A nanobody against a Devosia SRPBCC protein

The starting design is a nanobody that lies along a helix of an SRPBCC family protein from Devosia sp., with its CDR3 loop reaching into a hydrophobic patch beside that helix. The labels of stronger and weaker binding used here rest on computed structures and computed outcomes, with nothing measured.

Target sequence: MSSEAISIVIEQPFDEVYRFLVDPLNFPSWGPAQSSDMRHLGAGDWLVDFQKGPMILRFTEPNLYGVLDYRIFRPGDAPGHLVSVRLLPVGEACELTMIWRQRLGVGDQQFAAECIGIRGYFARLKTLLEADAGD

Starting nanobody: QVQLVESGGGLVQAGGSLRLSCAASGSIKSNQLMGWYRQAPGKERELVAAIGSERGAEYYADSVKGRFTISRDNAKNTVYLQMNSLKPEDTAVYYCAALSIFPPYDYWGQGTQVTVSS

Backbone model:
Amino acid sequence: MSSEAISIVIEQPFDEVYRFLVDPLNFPSWGPAQSSDMRHLGAGDWLVDFQKGPMILRFTEPNLYGVLDYRIFRPGDAPGHLVSVRLLPVGEACELTMIWRQRLGVGDQQFAAECIGIRGYFARLKTLLEADAGD
Amino acid sequence: QVQLVESGGGLVQAGGSLRLSCAASGSIKSNQLMGWYRQAPGKERELVAAIGSERGAEYYADSVKGRFTISRDNAKNTVYLQMNSLKPEDTAVYYCAALSIFPPYDYWGQGTQVTVSS
Repeated sequence: MSSEAISIVIEQPFDEVYRFLVDPLNFPSWGPAQSSDMRHLGAGDWLVDFQKGPMILRFTEPNLYGVLDYRIFRPGDAPGHLVSVRLLPVGEACELTMIWRQRLGVGDQQFAAECIGIRGYFARLKTLLEADAGD
Repeated sequence: QVQLVESGGGLVQAGGSLRLSCAASGSIKSNQLMGWYRQAPGKERELVAAIGSERGAEYYADSVKGRFTISRDNAKNTVYLQMNSLKPEDTAVYYCAALSIFPPYDYWGQGTQVTVSS
């Protein structure tokens, strides 16, 4: 079972980036197409309809520590494993890091492609937030 | 909602070339991870190539590396697979996919047949 630490530096203040990221409604602007259909279930839970059935995304509540962890699981199941996501201040900028783990049943090819995808989503996020200067 | 439509398959002699196209509809954005899978008779479906949003963000299976090239045209919302130096073992149904990083799904097209004769 493999894992990757995927990081990007965003040249914007920590508080502004965290405020953007902690709001799940902003995720579709930079995330995968599947996130465009999210419906709020209450608290940190959002329903996403996938081709093979619905899933719940459970986001961590807003906090002072830059934690953006989430879980994904089927309705009625126990919550899945935690995906660790952290935002850390770096001078006047911040660094976003995700620990992405190769799940059971995911082959090496699929895992490699997923990491490419995450880097692409992080790159779009960086472009989005840095181009939106003055907001 | 994502719809993917493949085209460009057909019959080709070994050593020949084909270009597959995948037209995407709905809310697919230029940063969506896209890929091509193939499935030969009696075999498991395998990832052949994938493309992200960053320059050089491409994955190729070892069996096609150097022969196949994935690309995207964001203006046309289309992903291509250029297949050169085709071999009989490349014979398969080729599927376009919008790859999920949320387990357990990819979104799939209906597939296009590629047949490589010796």

Numbering runs sequentially along each chain, without an antibody scheme. The binder's CDR1, CDR2 and framework meet the target helix between Gln109 and Arg124, while CDR3 touches target residues such as Phe27, Phe50, Met55 and Ile72. Every swap is in the binder, and each mutant is compared with the parent sequence, the best design so far.

Is Asn31Leu cause for worry or hope? Worry, as predicted binding worsens sharply. In CDR1, Asn31 hydrogen-bonds to the backbone of target Trp30 and rests against target Tyr121 and Arg124. The mutant has no reliable placement on the target, perhaps because leucine cannot make that side-chain bond.

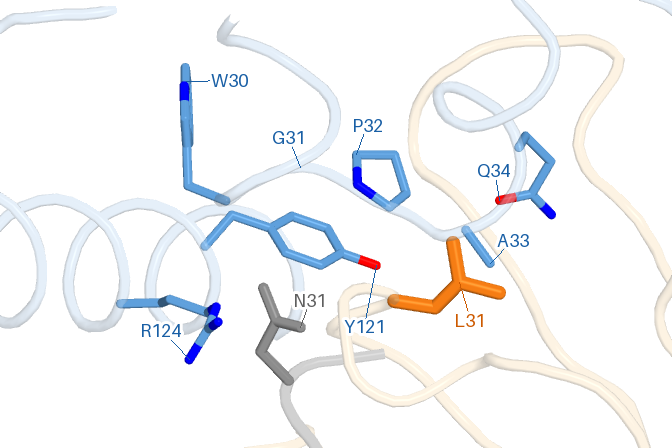
Asn31Leu overlaid on the parent pose near target Trp30, Tyr121 and Arg124, with the old side chain gray, the new one orange and target residues blue. The close-ups each come from a single predicted structure, whose polar contacts are dashed; only those that persist from model to model count as bonds in the text.

How does Tyr107Arg affect the bound state? The modelled complex is strongly destabilised. Tyr107, in CDR3, lies against the target's Gln34, Phe50 and Gln51, and with arginine no convincing pose emerges. A flexible, charged chain may be a poor substitute for a flat ring here.

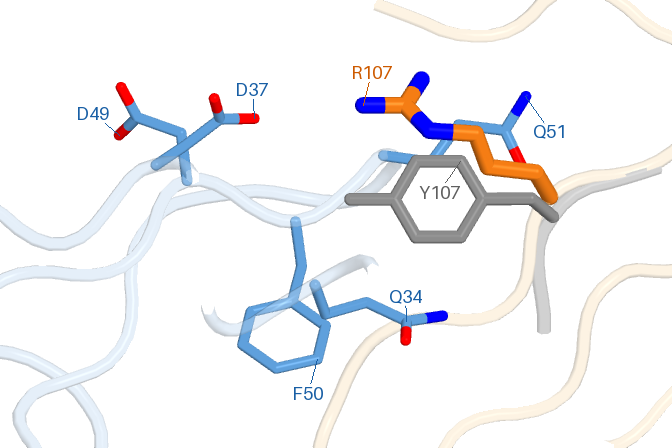
Tyr107Arg overlaid on the parent pose near target Gln34, Phe50 and Gln51.

Does Pro104Leu raise or reduce binding? It reduces predicted binding. Pro104 in CDR3 sits on target Met55, whereas leucine only grazes target Lys52. Proline restricts the backbone, so it may also help shape the loop.

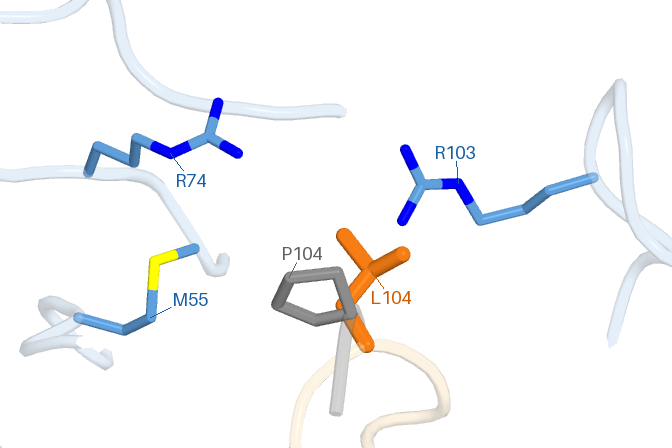
Pro104Leu with target Met55, Arg74 and Arg103.

Would you keep Ala57Asp/Pro103Leu or drop it? Keep it, because predicted binding improves greatly. In CDR2, Asp57 settles against target Ile116, which alanine hardly reached. In CDR3, Leu103 trades proline's contact with target Ile72 for Phe50 and Met55, and binder Phe102 gains target Met98 and Trp100 while losing Phe27. Better hydrophobic packing is a plausible reason, though neither swap can take sole credit. Both enter the parent sequence.

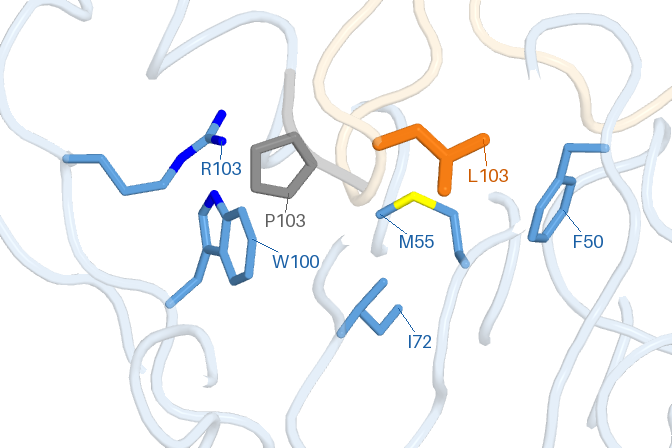
Pro103Leu with target Phe50, Met55 and Ile72.

Is there any benefit from Asn31Gly/Leu33Ala? None, and the predicted cost is large. Glycine gives up Asn31's hydrogen bond and packing, leaving no lasting contact. Leu33 covers Ala113 and Gly117 on the target helix, but alanine meets Ile116 instead, and the binder shifts. Trimming both side chains probably removes support for CDR1.

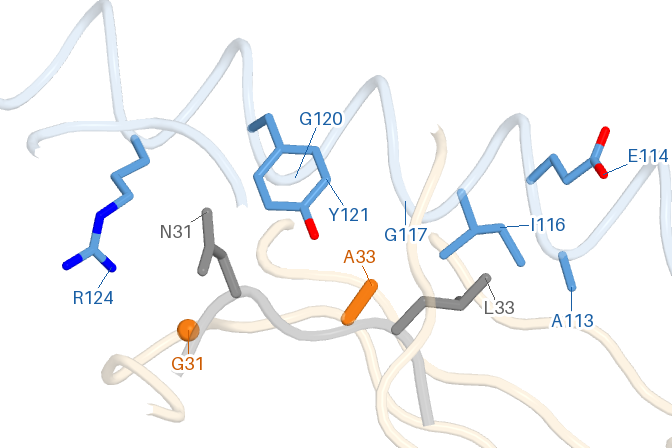
Asn31Gly/Leu33Ala with target Ala113, Ile116, Gly117 and Tyr121.

How does Leu103Glu alter recognition of the target? Predicted recognition becomes much worse. Glutamate abandons the target's Phe50 and Met55 to lie against Lys52 and form a salt bridge with Arg74. That charge pair apparently cannot repay the lost hydrophobic packing.

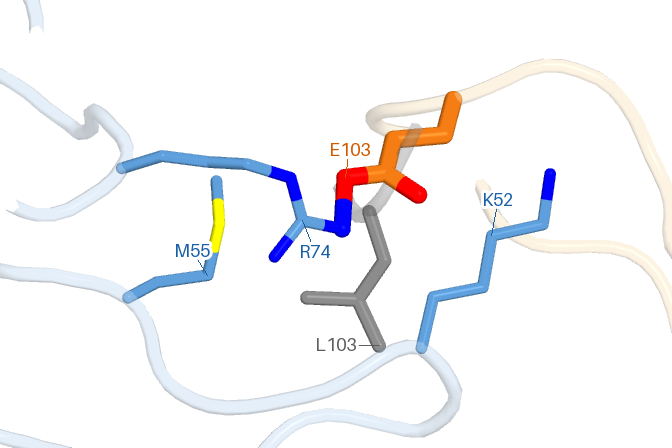
Leu103Glu near target Lys52, Met55 and Arg74, with the parent overlaid on the new pose.

Should Ile101Pro concern or encourage us? It is a concern, since binding is predicted to weaken. In CDR3, Ile101 touches the target's Trp100, Glu114, Gly117, Ile118 and Tyr121. Proline loses Trp100 and Gly117, suggesting that its compact ring fills this space less well.

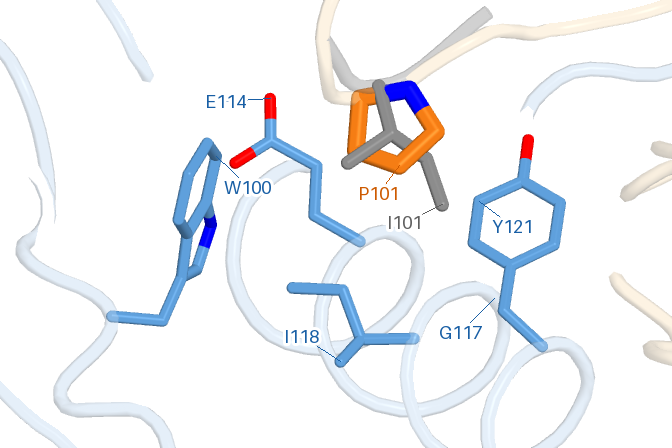
Ile101Pro with target Trp100, Glu114, Gly117, Ile118 and Tyr121.

What does Gln32Ser/Pro104Tyr do to the bound state? It is predicted to be far less stable. In CDR1, serine loses Gln32's hydrogen bond to target Gln34 and only brushes the surface. Tyr104 moves from target Met55 to Ile72, and binder Ile101 and Phe102 both lose target Trp100. A bulky ring may unsettle CDR3, but either swap could be responsible.

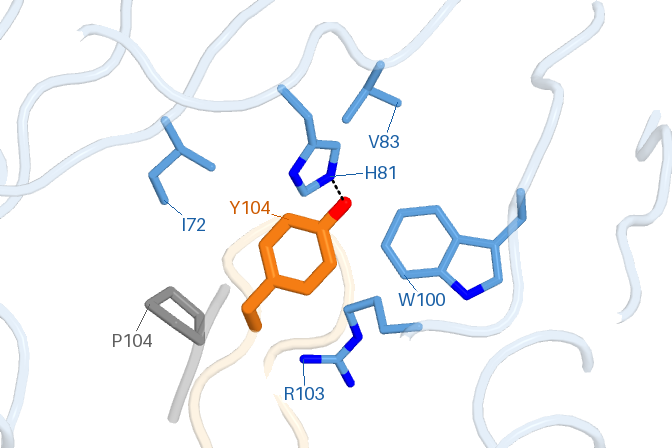
Pro104Tyr near target Ile72, Trp100 and Arg103, with the parent overlaid on the new pose.

Does Ser27Lys/Leu103Asn strengthen or weaken binding? It weakens predicted binding severely, leaving no dependable pose. Ser27 in CDR1 only skims target Ala33 and Gln34, while Leu103 covers target Phe50 and Met55. Polar asparagine may suit that greasy surface as poorly as glutamate does, although the lysine could contribute.

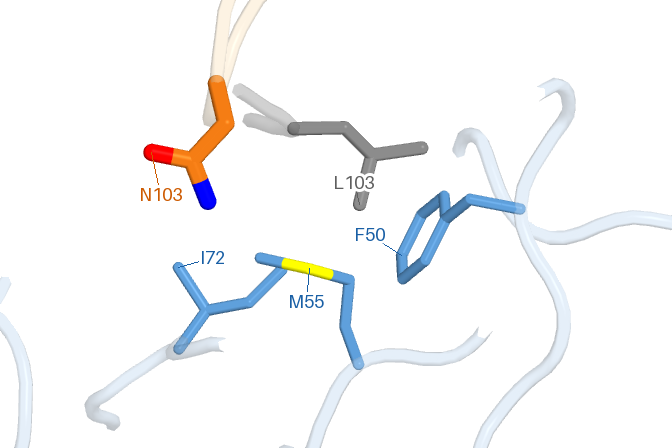
Leu103Asn with target Phe50, Met55 and Ile72.

Should we keep or drop Asp57Pro/Tyr107Arg? Drop it, as predicted binding suffers badly. In the parent, Asp57 touches target Ile116, and Tyr107 touches target Gln34, Gln51 and Lys52. The mutant cannot be placed with confidence. Tyr107Arg does the same alone in the starting design, so this says little about proline at 57.

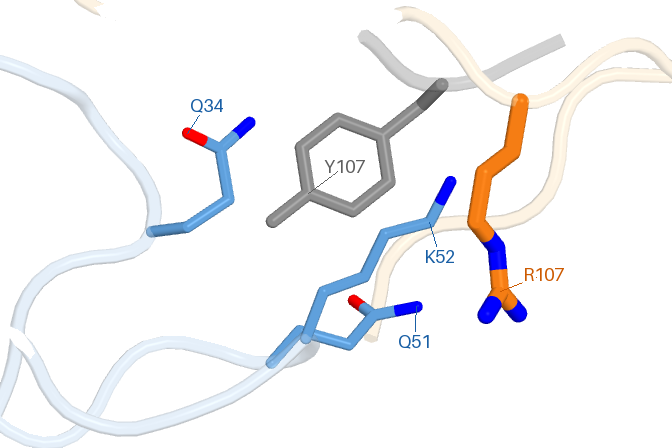
Tyr107Arg overlaid on the parent pose near target Gln34, Gln51 and Lys52.

Does Gln32Asn bring any benefit? Yes, a predicted one. The shorter amide exchanges a hydrogen bond to target Gln34 for one to the backbone of target Ala33, and nestles against target Pro32. Binder Asn31 and Ser53 gain bonds to the backbone of target Gly31 and Gly120 respectively, though binder Lys29 loses contacts. CDR1 seems to fit the target loop more closely, and Asn32 joins the parent sequence.

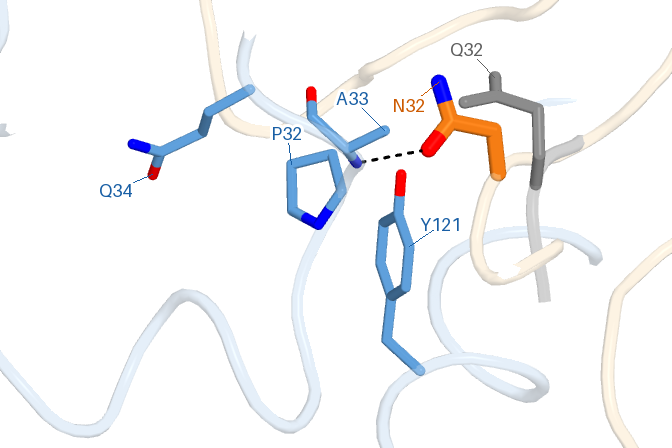
Gln32Asn with target Pro32, Ala33, Gln34 and Tyr121.

How does Ile101Pro change recognition in this new parent? Recognition is predicted to worsen greatly. Proline keeps target Gly117 this time but again misses target Trp100. Binder Asn32, Ser53 and Glu54 each lose a hydrogen bond too, so the disturbance appears to spread beyond CDR3.

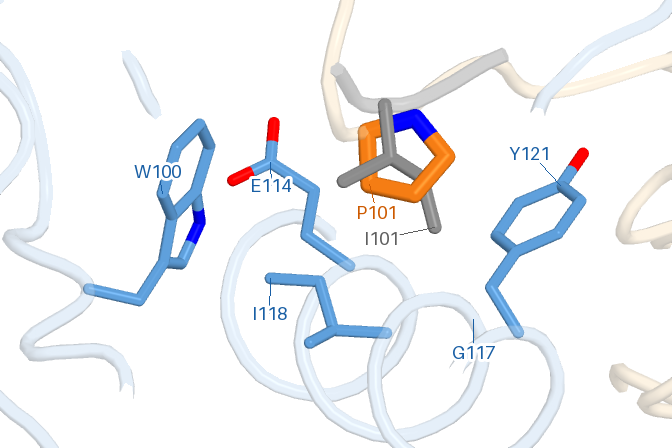
Ile101Pro with target Trp100, Gly117, Ile118 and Tyr121.

Is Leu99Gly/Tyr105Arg worrying or welcome? Worrying, because predicted binding falls. In CDR3, Leu99's backbone bond to target Tyr121 and Tyr105's packing on target Phe50 give way to glancing contacts with target Gln51 and Gln110. The binder shifts, and Asn31 and Asn32 lose their new hydrogen bonds. Glycine's flexibility, the missing ring or both may be responsible.

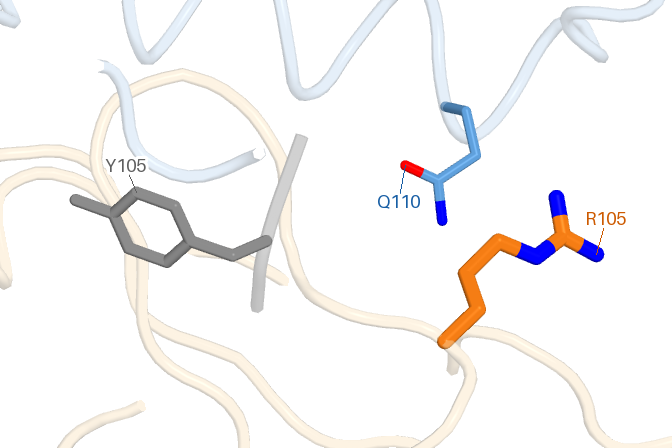
Tyr105Arg near target Gln110, with the parent overlaid on the new pose.

How would you describe the effect of Phe102Leu on the bound state? The modelled complex is stabilised. At this CDR3 position, leucine gives up target Trp30 but retains the target's Phe27, Pro32, Met98, Trp100, Ile118 and Tyr121. Its backbone also gains a hydrogen bond to target Tyr70. A somewhat smaller hydrophobic group may seat more comfortably in this pocket, and Leu102 passes into the parent sequence.

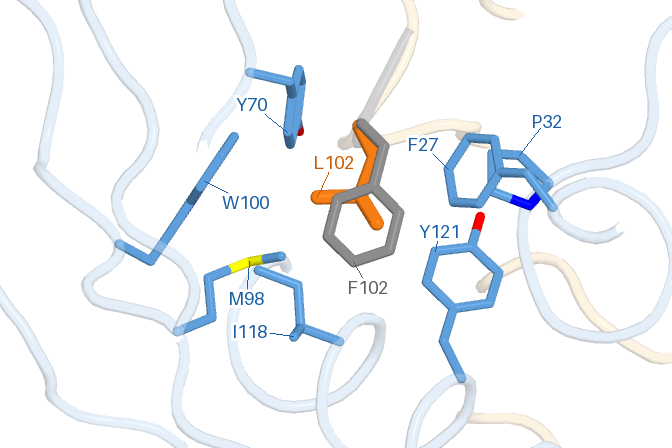
Phe102Leu with target Phe27, Tyr70, Met98, Trp100, Ile118 and Tyr121.

Does Leu102Ala increase or reduce binding? It reduces predicted binding by a wide margin. Alanine preserves the backbone bond to target Tyr70, but of the pocket's lining it reaches only Trp100. The bond alone is evidently insufficient, and a methyl group probably leaves too much space unfilled.

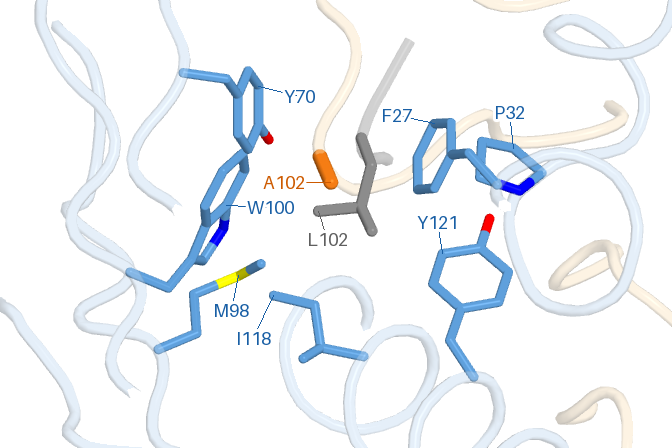
Leu102Ala with target Phe27, Tyr70, Met98, Trp100 and Ile118.

Would you keep Ile101Thr/Pro104Leu or let it go? Let it go, since predicted binding is far weaker. Smaller, more polar threonine retains target Glu114 but loses Trp100, Gly117 and Ile118. Leu104 leaves proline's place on the target's Phe50, Met55 and Ile72 for its Trp100 and Arg103. Both swaps may hurt, and Pro104Leu is already unfavorable alone in the starting design.

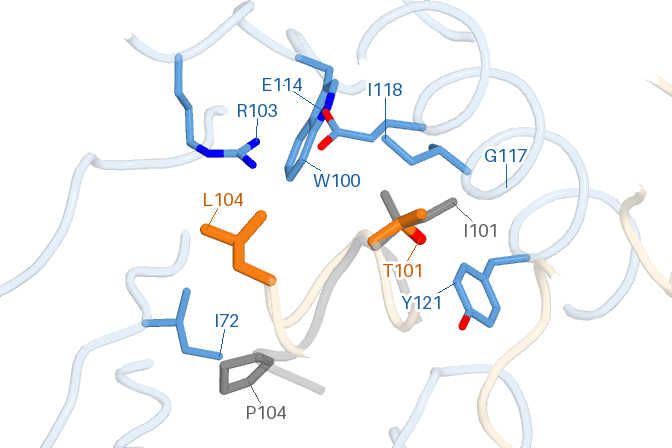
Ile101Thr/Pro104Leu with target Ile72, Trp100, Arg103, Glu114 and Ile118.

The best design overall carries Gln32Asn/Ala57Asp/Phe102Leu/Pro103Leu. It has a confidently modelled interface and is predicted to bind far better than the starting design.

Final nanobody: QVQLVESGGGLVQAGGSLRLSCAASGSIKSNNLMGWYRQAPGKERELVAAIGSERGDEYYADSVKGRFTISRDNAKNTVYLQMNSLKPEDTAVYYCAALSILLPYDYWGQGTQVTVSS

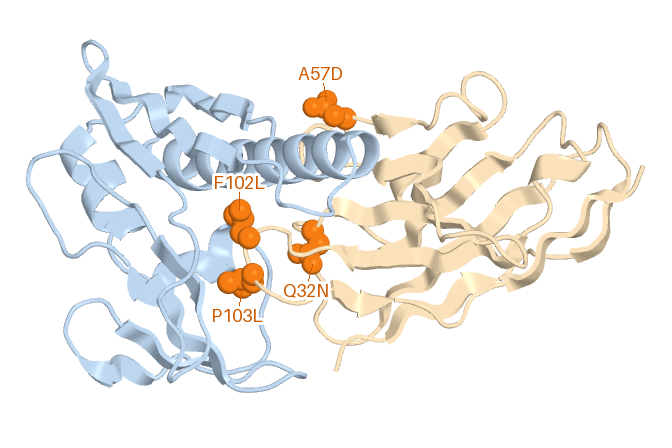
The whole final complex, with the target pale blue, the binder pale orange and side chains that differ from the start as orange spheres.

Against this target, the predictions favor a hydrophobic CDR3 tip. Binder position 101 does best with isoleucine, reaching target Trp100 and Ile118. Position 102 needs enough bulk for the pocket around target Phe27, Met98 and Tyr121, with leucine ahead of phenylalanine and alanine too small. Leucine at 103 and proline at 104 cover the surface around target Phe50 and Met55.

Around that core, the predictions favor asparagine at binder position 31, bonding to the target loop's backbone, and at 32, although Asn32 shows no steady contact in the final model. Binder Leu33 lies on the target helix, where binder Tyr37, Ser53 and Glu54, never varied here, add hydrogen bonds. Tyrosines at 105 and 107 look worth retaining, though 105 changes only in a pair and 107 is not among the final contacts.

The models argue against proline at 101, a charged or polar side chain at 103, a larger one at 104, arginine at 107 and stripping back CDR1. Here, even a new salt bridge is not predicted to make up for lost hydrophobic packing.